The target is free methionine-R-sulfoxide reductase from Mycoplasmatota.

Target sequence: MNKEQTYQELLTVMPVVLADTAYEISLLANFVALIHQMLPDVSWTGIYLNKEEILILGPFQGKVACTVIPFNRGVCGASATERRTIVVPNVHRFSGHIACDEGTMSEIVVPLIINGELFGVLDLDSYSENRFDETDQKYLEKSADILISYLQKLNQ

Starting minibinder sequence: MTRKEAIKLVRYMIKERKKAIKEFVKELRGKGATTEDILNDDEYNWLMRLLSILIFVLKKLLAM

Computed backbone of the complex, before any changes:
């Protein structure tokens, strides 16, 4: 099954899964869990929450992780500061990488921006080099858009 | 997308996933795989995980 088809199925089922709760923490937890379950060759999926320009570990799937990441440090911190998706084919070639799991080879980080403010970042790791490309960026950004729409509904 | 449209689409996805799983199992057995080999196959288990999610989603839609 190709990557595009898997993402299209993800986007189809995501609204149904996310509509099931009125609690922000449950919404974030199931968003992360759904992505982690549906995507192959992903070793870690999680959200870091922005608290006054420090990223604090939120819901995740995978091994225990770094609990605090400063802005502009690591791929997550860089994405938070630059407010853009960062695709890292090989983390060992990324200046300032923070290795919470020694086996990580590639990473993608998507910023979660609500009303012009950084809510947090979505982070995916793989033990494979070059796991993430422009297709992953496209669909993970679409997934983030869906999440953001549900987060905004909770605050209304 | 309406609830009815979502149900129809998810039912179609389930049907296609079951077909893909059946074809993959047939391919593995044609290469001499035992049942134990199939149950330990990473792609088989990933396909089954996808099917499981679709069935969960269908149940949610039907209960609404």
């Amino acid at each position: 099954m190709n990557k595009e088809q898997t993402y299209q199925e993800l986007l189809t089922v995501m609204p149904v899964v996310l509509a099931d709760t009125a609690y922000e923490i449950s919404l974030l937890a199931n968003f992360v869990a759904l992505i982690h379950q549906m995507l192959p060759d992903v070793s870690w999926t999680g959200i870091y929450l922005n608290k006054e320009e420090i990223l604090i570990l939120g819901p995740f799937q995978g091994k225990v992780a770094c609990t605090v990441i400063p802005f502009n440090r690591g791929v997550c911190g860089a994405s938070a500061t630059e407010r853009r998706t960062i695709v890292v084919p090989n983390v060992h070639r990324f200046s300032g990488h923070i290795a919470c799991d020694e086996g990580t080879m590639s990473e993608i980080v998507v910023p979660l921006i609500i009303n012009g403010e950084l809510f947090g970042v979505l982070d995916l790791d793989s033990y494979s080099e070059n796991r993430f490309d422009e297709t992953d960026q496209k669909y993970l950004e679409k997934s983030a858009d869906i999440l953001i729409s549900y987060l905004q509904k909770l605050n209304q | 997308m309406t609830r009815k449209e979502a149900i129809k689409l998810v039912r179609y996805m389930i049907k296609e996933r079951k077909k893909a799983i059946k074809e993959f199992v047939k391919e593995l057995r044609g290469k001499g795989a035992t049942t134990e080999d199939i149950l330990n196959d990473d792609e088989y288990n990933w396909l089954m995980r996808l099917l499981s999610i679709l069935i969960f989603v269908l149940k949610k839609l039907l209960a609404m």

All structures and binding outcomes here are computed predictions, not measurements.

Problem: In the starting design, our first reference, Arg17 on helix 1 rests against target Met1 and forms a salt bridge with target Glu9. After R17F, is the binder predicted to bind more or less avidly?

Solution: Less avidly, it seems, so Arg17 stays. Phenylalanine touches both residues but cannot pair with the glutamate's charge, which probably explains the loss.

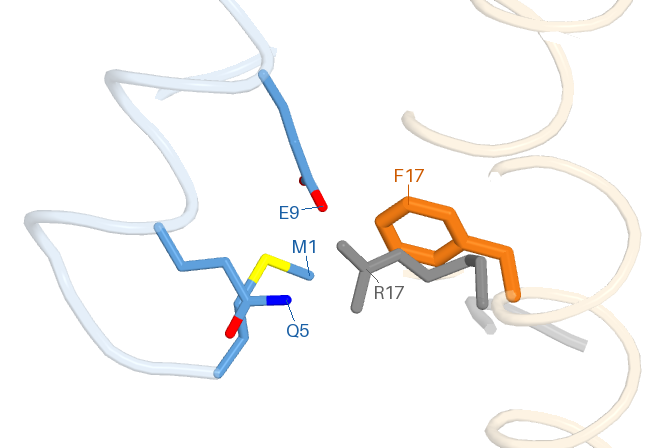
R17F beside target Met1, Gln5 and Glu9, with the old side chain gray, the new one orange and target residues blue. In every panel, a dashed line is a polar contact in that particular model; some don't hold up in repeat predictions, and the text doesn't count them.

Problem: Binder Lys60, on helix 3, forms a salt bridge with target Asp20. Does K60R weaken or strengthen the modelled association?

Solution: It does neither, and the reference stands. Arginine makes the same bridge, so the two positive side chains appear interchangeable here.

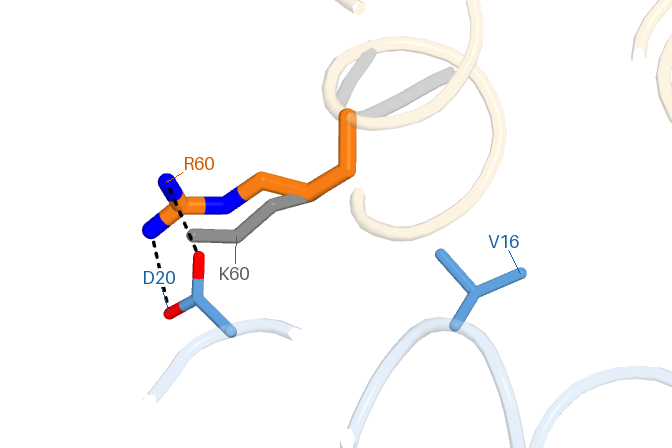
K60R with target Val16 and Asp20.

Problem: Binder Val57, on helix 3, nestles against Val13 and Val16 of a target helix. Should we expect V57L to leave binding intact, or change it?

Solution: Expect a change for the worse, so Val57 remains. Leucine keeps target Val13 but trades Val16 for Val17. Binder Met13 gains contact with target Val13, while binder Ile53 loses target Met38. The longer side chain may disturb the fit of its neighbors.

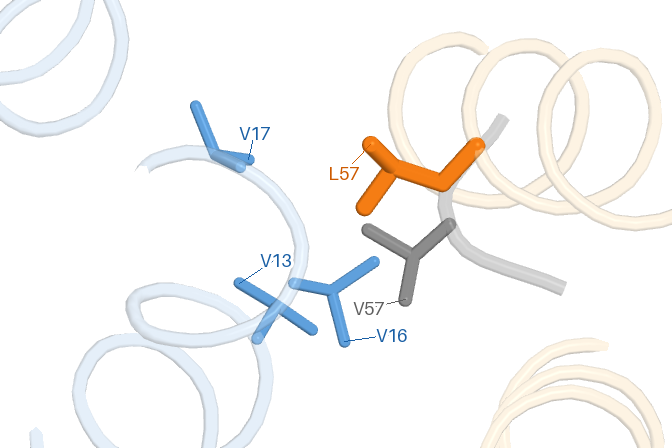
V57L with target Val13, Val16 and Val17.

Problem: Binder Ala6, on helix 1, makes no lasting contact with the target. Compared with the reference, does A6L improve binding?

Solution: Yes, predicted binding improves, and A6L joins the reference. Leucine just grazes target Thr12 and Val16. It may extend the nonpolar edge of the interface, though such light contact is only a partial explanation.

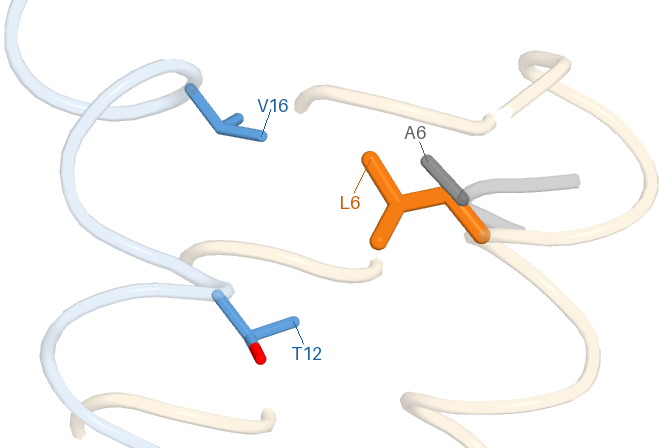
A6L with target Thr12 and Val16.

Problem: Binder Asn40, on helix 2, has no regular partner on the target. Assume N40K is introduced. Is binding predicted to drop?

Solution: No, it is predicted to stay level, and the mutation is set aside. Lysine also finds no partner, so the added charge is probably too remote to matter.

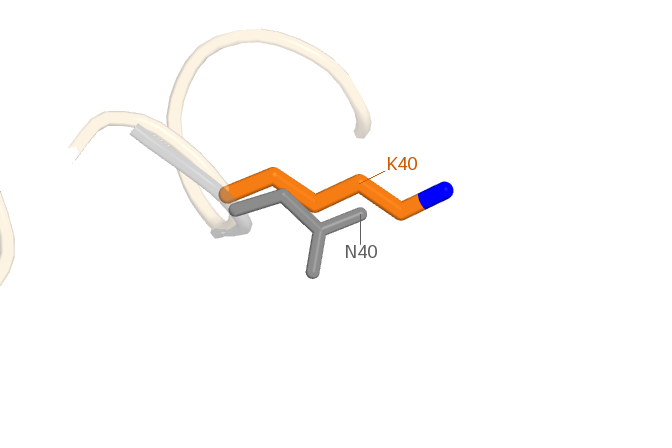
N40K, with no target residue close enough to draw.

Problem: This step returns to binder Lys60 and its salt bridge with target Asp20. With K60Q, would the binder hold on more firmly?

Solution: No, the predicted hold is about as firm as before, and Lys60 stays. Glutamine gives up the bridge and only brushes target Val16 and Asp20. That charge pair seems to contribute little, as is common where water competes for the charges.

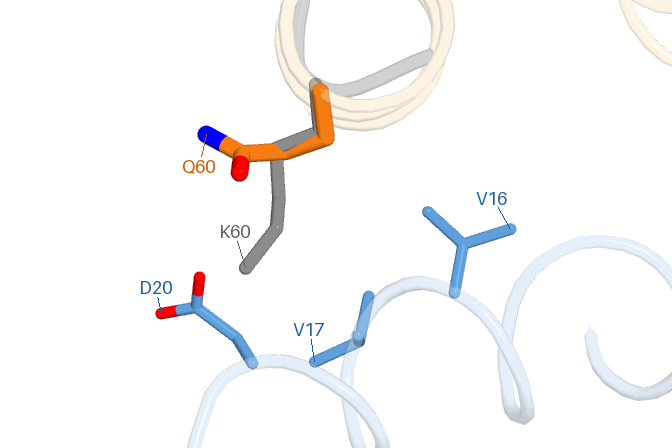
K60Q with target Val16, Val17 and Asp20.

Problem: Binder Arg49, on helix 3, lies against target Gln37 and hydrogen-bonds to its backbone. After R49Y, is binding more or less avid?

Solution: Less avid, by prediction, so the reference is unchanged. Tyrosine finds no stable contact. Meanwhile, binder Lys60 exchanges its bridge to target Asp20 for hydrogen bonds to the backbone of target Val16, Val17 and Ala19. The cost could come from losing arginine's contacts or from accommodating a ring, and this step cannot separate the two.

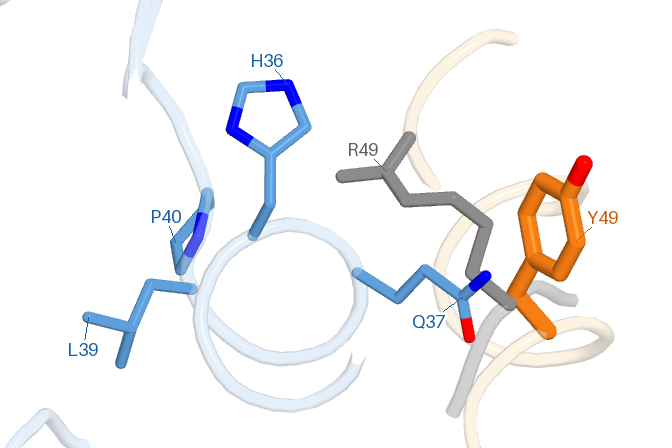
R49Y with target His36, Gln37, Leu39 and Pro40.

Problem: Binder Leu54, on helix 3, scarcely reaches target Glu9 and Val13. Does L54F weaken or strengthen the association?

Solution: It strengthens the modelled association and is carried forward with A6L. Phenylalanine presses against target Glu9, Val13 and Met38. Its broad ring probably fills space that leucine leaves open between these helical residues.

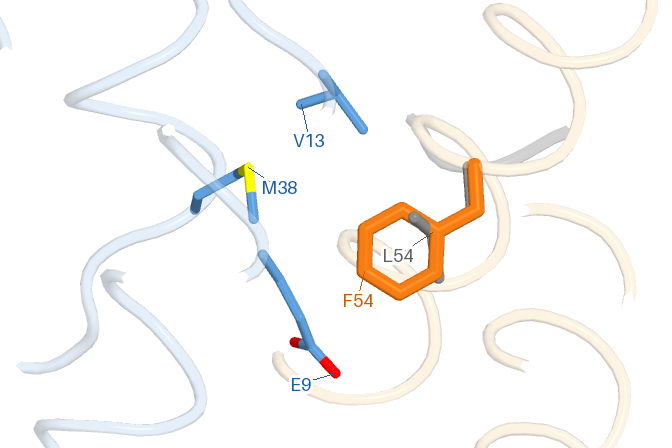
L54F with target Glu9, Val13 and Met38.

Problem: In the updated reference, binder Arg49 still hydrogen-bonds to the backbone of target Gln37. Should we expect R49S to change binding?

Solution: Expect it to leave binding intact, and the reference keeps Arg49. Serine only skims Gln37. Binder Lys60 gains a hydrogen bond to the backbone of target Ala19, and binder Trp46 loses touch with target Thr6. Arginine's bond looks dispensable, which points to the ring as tyrosine's difficulty.

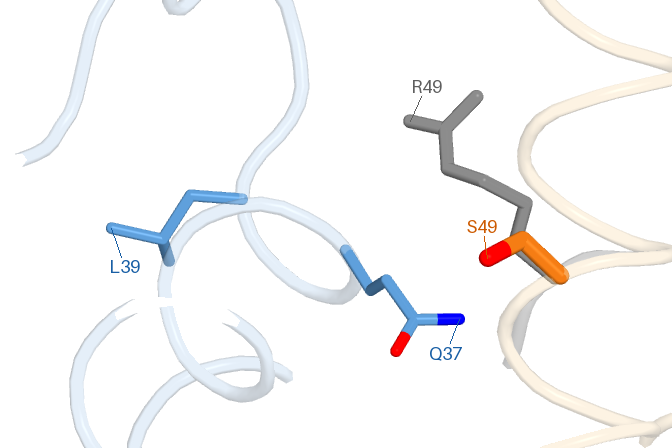
R49S with target Gln37 and Leu39.

Problem: R49H replaces the same binder arginine, bonded to target Gln37, with histidine. Does this version bind better than the reference?

Solution: No, predicted binding declines, and the mutation is dropped. Histidine touches Gln37 faintly, and binder Lys60 and Trp46 change contacts just as they do with serine. The contacts therefore do not explain the difference, though a rigid ring may again fit poorly.

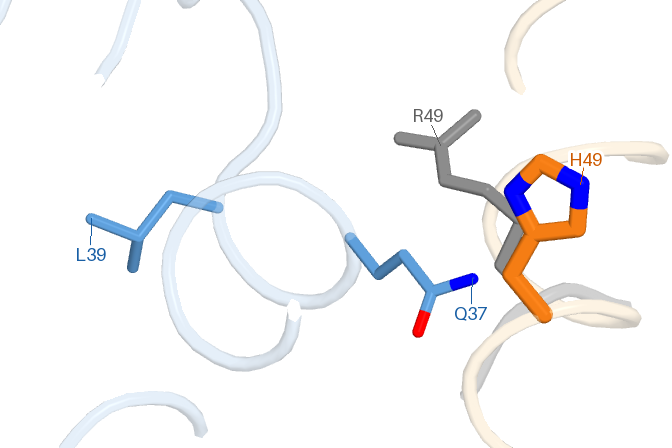
R49H with target Gln37 and Leu39.

Problem: Assume R49A is introduced, putting a methyl group in place of the binder side chain that bonds to target Gln37. Is binding predicted to drop?

Solution: No, it is predicted to stay level, leaving the reference as it is. Alanine makes no persistent contact. Binder Lys60 now leans on target Ala19 and bonds to its backbone, while binder Trp46 loses target Thr6. With two small residues tolerated and two aromatic ones penalized, shape seems to matter more here than charge.

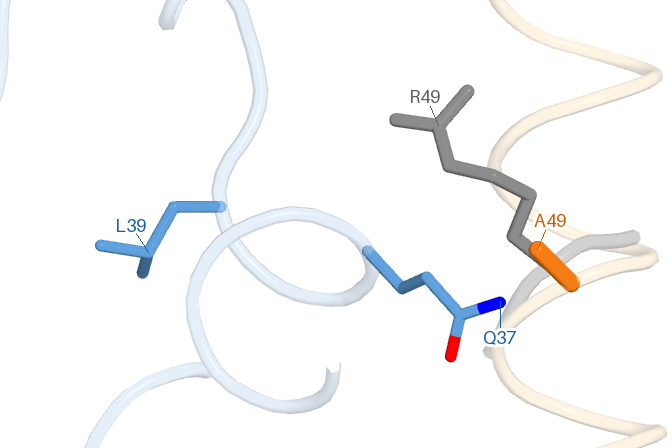
R49A with target Gln37 and Leu39.

Problem: Binder Ser52 sits on helix 3 without consistently meeting the target. With S52G, would the binder hold on more firmly?

Solution: No, the computed hold is much the same, and Ser52 remains. Glycine is likewise out of contact. It often destabilizes helices, but no such cost is apparent in this prediction.

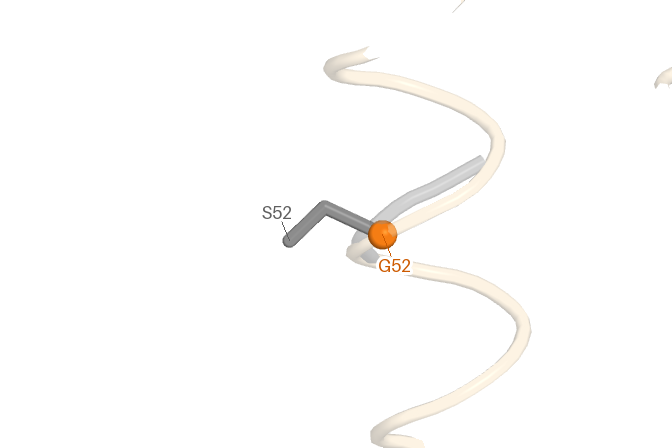
S52G, with no target residue close enough to draw.

Problem: Binder Glu16, on helix 1, has no settled contact with the target. After E16D, is binding more or less avid?

Solution: Apparently neither; predicted binding looks unchanged, and Glu16 stays. Aspartate hydrogen-bonds to target Gln5 but also puts its negative charge near target Glu9. The attraction and repulsion may cancel.

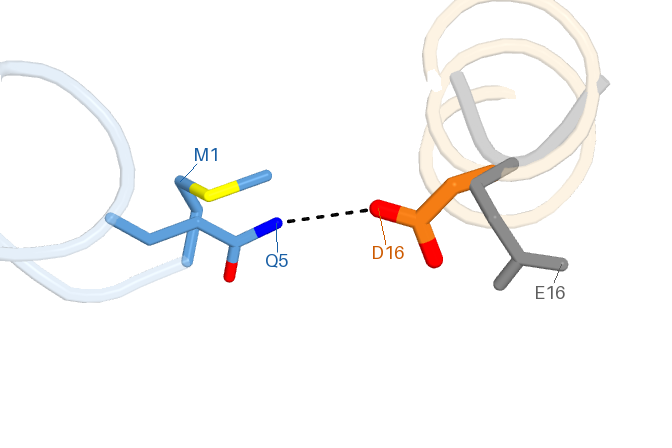
E16D with target Met1 and Gln5.

Problem: Binder Leu6, on helix 1, lightly touches target Thr12 and Val16. Does L6F weaken or strengthen the association?

Solution: It weakens the predicted association, so Leu6 is retained. Phenylalanine grazes only Thr12. Since leucine outranks both alanine and phenylalanine, this spot seems to suit a medium, branched side chain that can reach toward Val16.

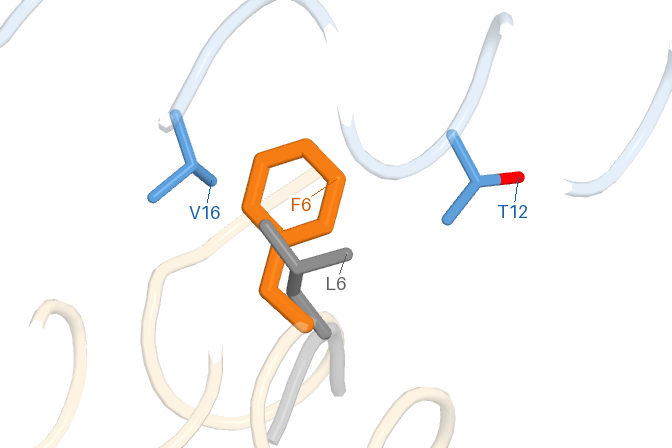
L6F with target Thr12 and Val16.

Problem: Binder Leu50, on helix 3, sits against target Met38. Should we expect L50T to leave binding intact, or change it?

Solution: Expect a change for the better, and L50T joins A6L/L54F in the reference. Threonine keeps the Met38 contact, and binder Lys60 gains a hydrogen bond to the backbone of target Ala19. That bond also appears in variants that do not improve, so the contacts leave the gain unexplained. Perhaps a smaller side chain lets the helix settle more comfortably.

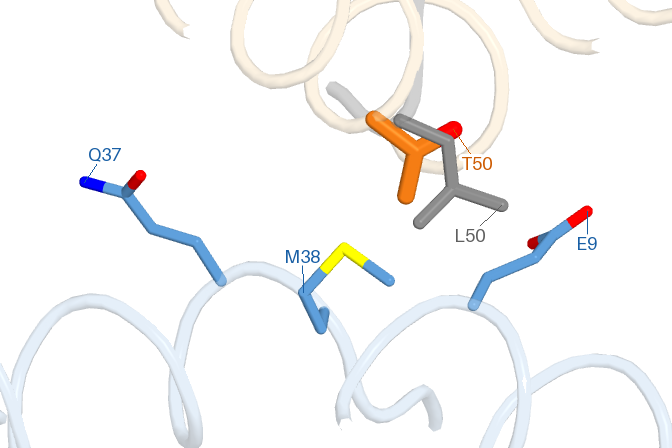
L50T with target Glu9, Gln37 and Met38.

Problem: Binder Met64, in the loop at the chain's end, brushes target Ala19 and Asp20. Compared with the reference, does M64N improve binding?

Solution: No, predicted binding is on a par, and Met64 stays. Asparagine lets go of those faint contacts, suggesting that they add little.

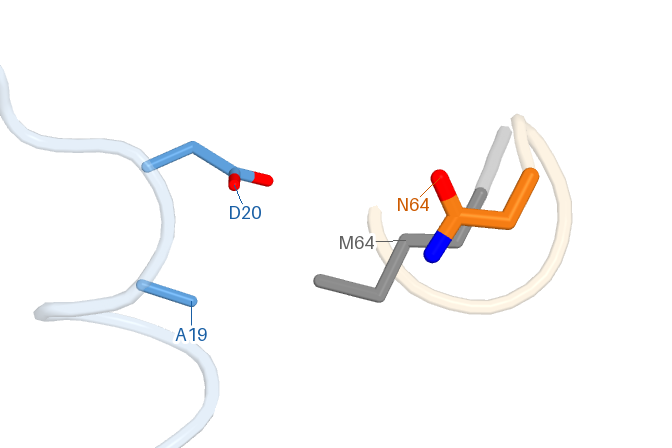
M64N with target Ala19 and Asp20.

The best design in the series is A6L/L50T/L54F, which ranks far above the start in predicted binding and has a confidently modelled interface.

Final sequence: MTRKELIKLVRYMIKERKKAIKEFVKELRGKGATTEDILNDDEYNWLMRTLSIFIFVLKKLLAM

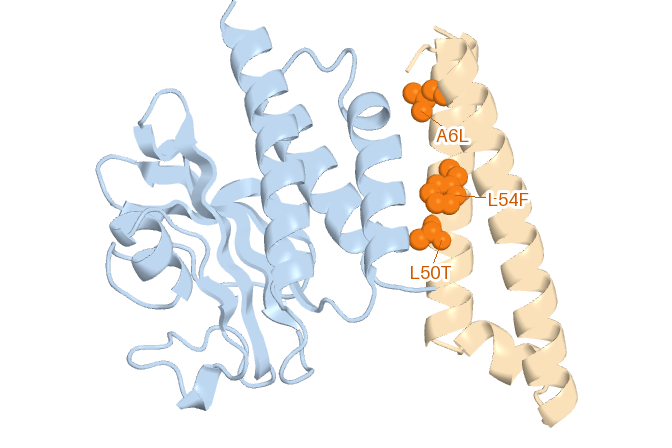
The final complex, with the target pale blue, the binder pale orange and the side chains that differ from the start as orange spheres.

The predictions favor a binder whose helix 3 lays a mostly nonpolar face across target Val13, Val16, Leu34 and Met38. Size matters at each binder position: aromatic Phe54, compact Val57 and small Thr50 all outrank leucine. Around them, binder Trp46 covers target Met1 and Pro40 and bonds to the backbone of Met38, binder Ile53 meets target Leu34, Gln37 and Met38, and binder Leu61 meets target Val16. No alternatives to these three are tested.

On binder helix 1, the predictions favor leucine at position 6 and a positive Arg17 facing target Glu9, with the unvaried binder Leu9 and Met13 resting on target Thr12. Other polar positions are more forgiving. Binder Lys60, which ends up bonded to the backbone of target Val16, Val17 and Ala19, gives way to arginine or glutamine without cost in earlier references, and position 49 accepts arginine, serine or alanine. Mutations at binder positions 16, 40, 52 and 64 make little difference. The choices to avoid, as modelled, are phenylalanine at 6 or 17, tyrosine or histidine at 49, and the extra length of leucine at 57.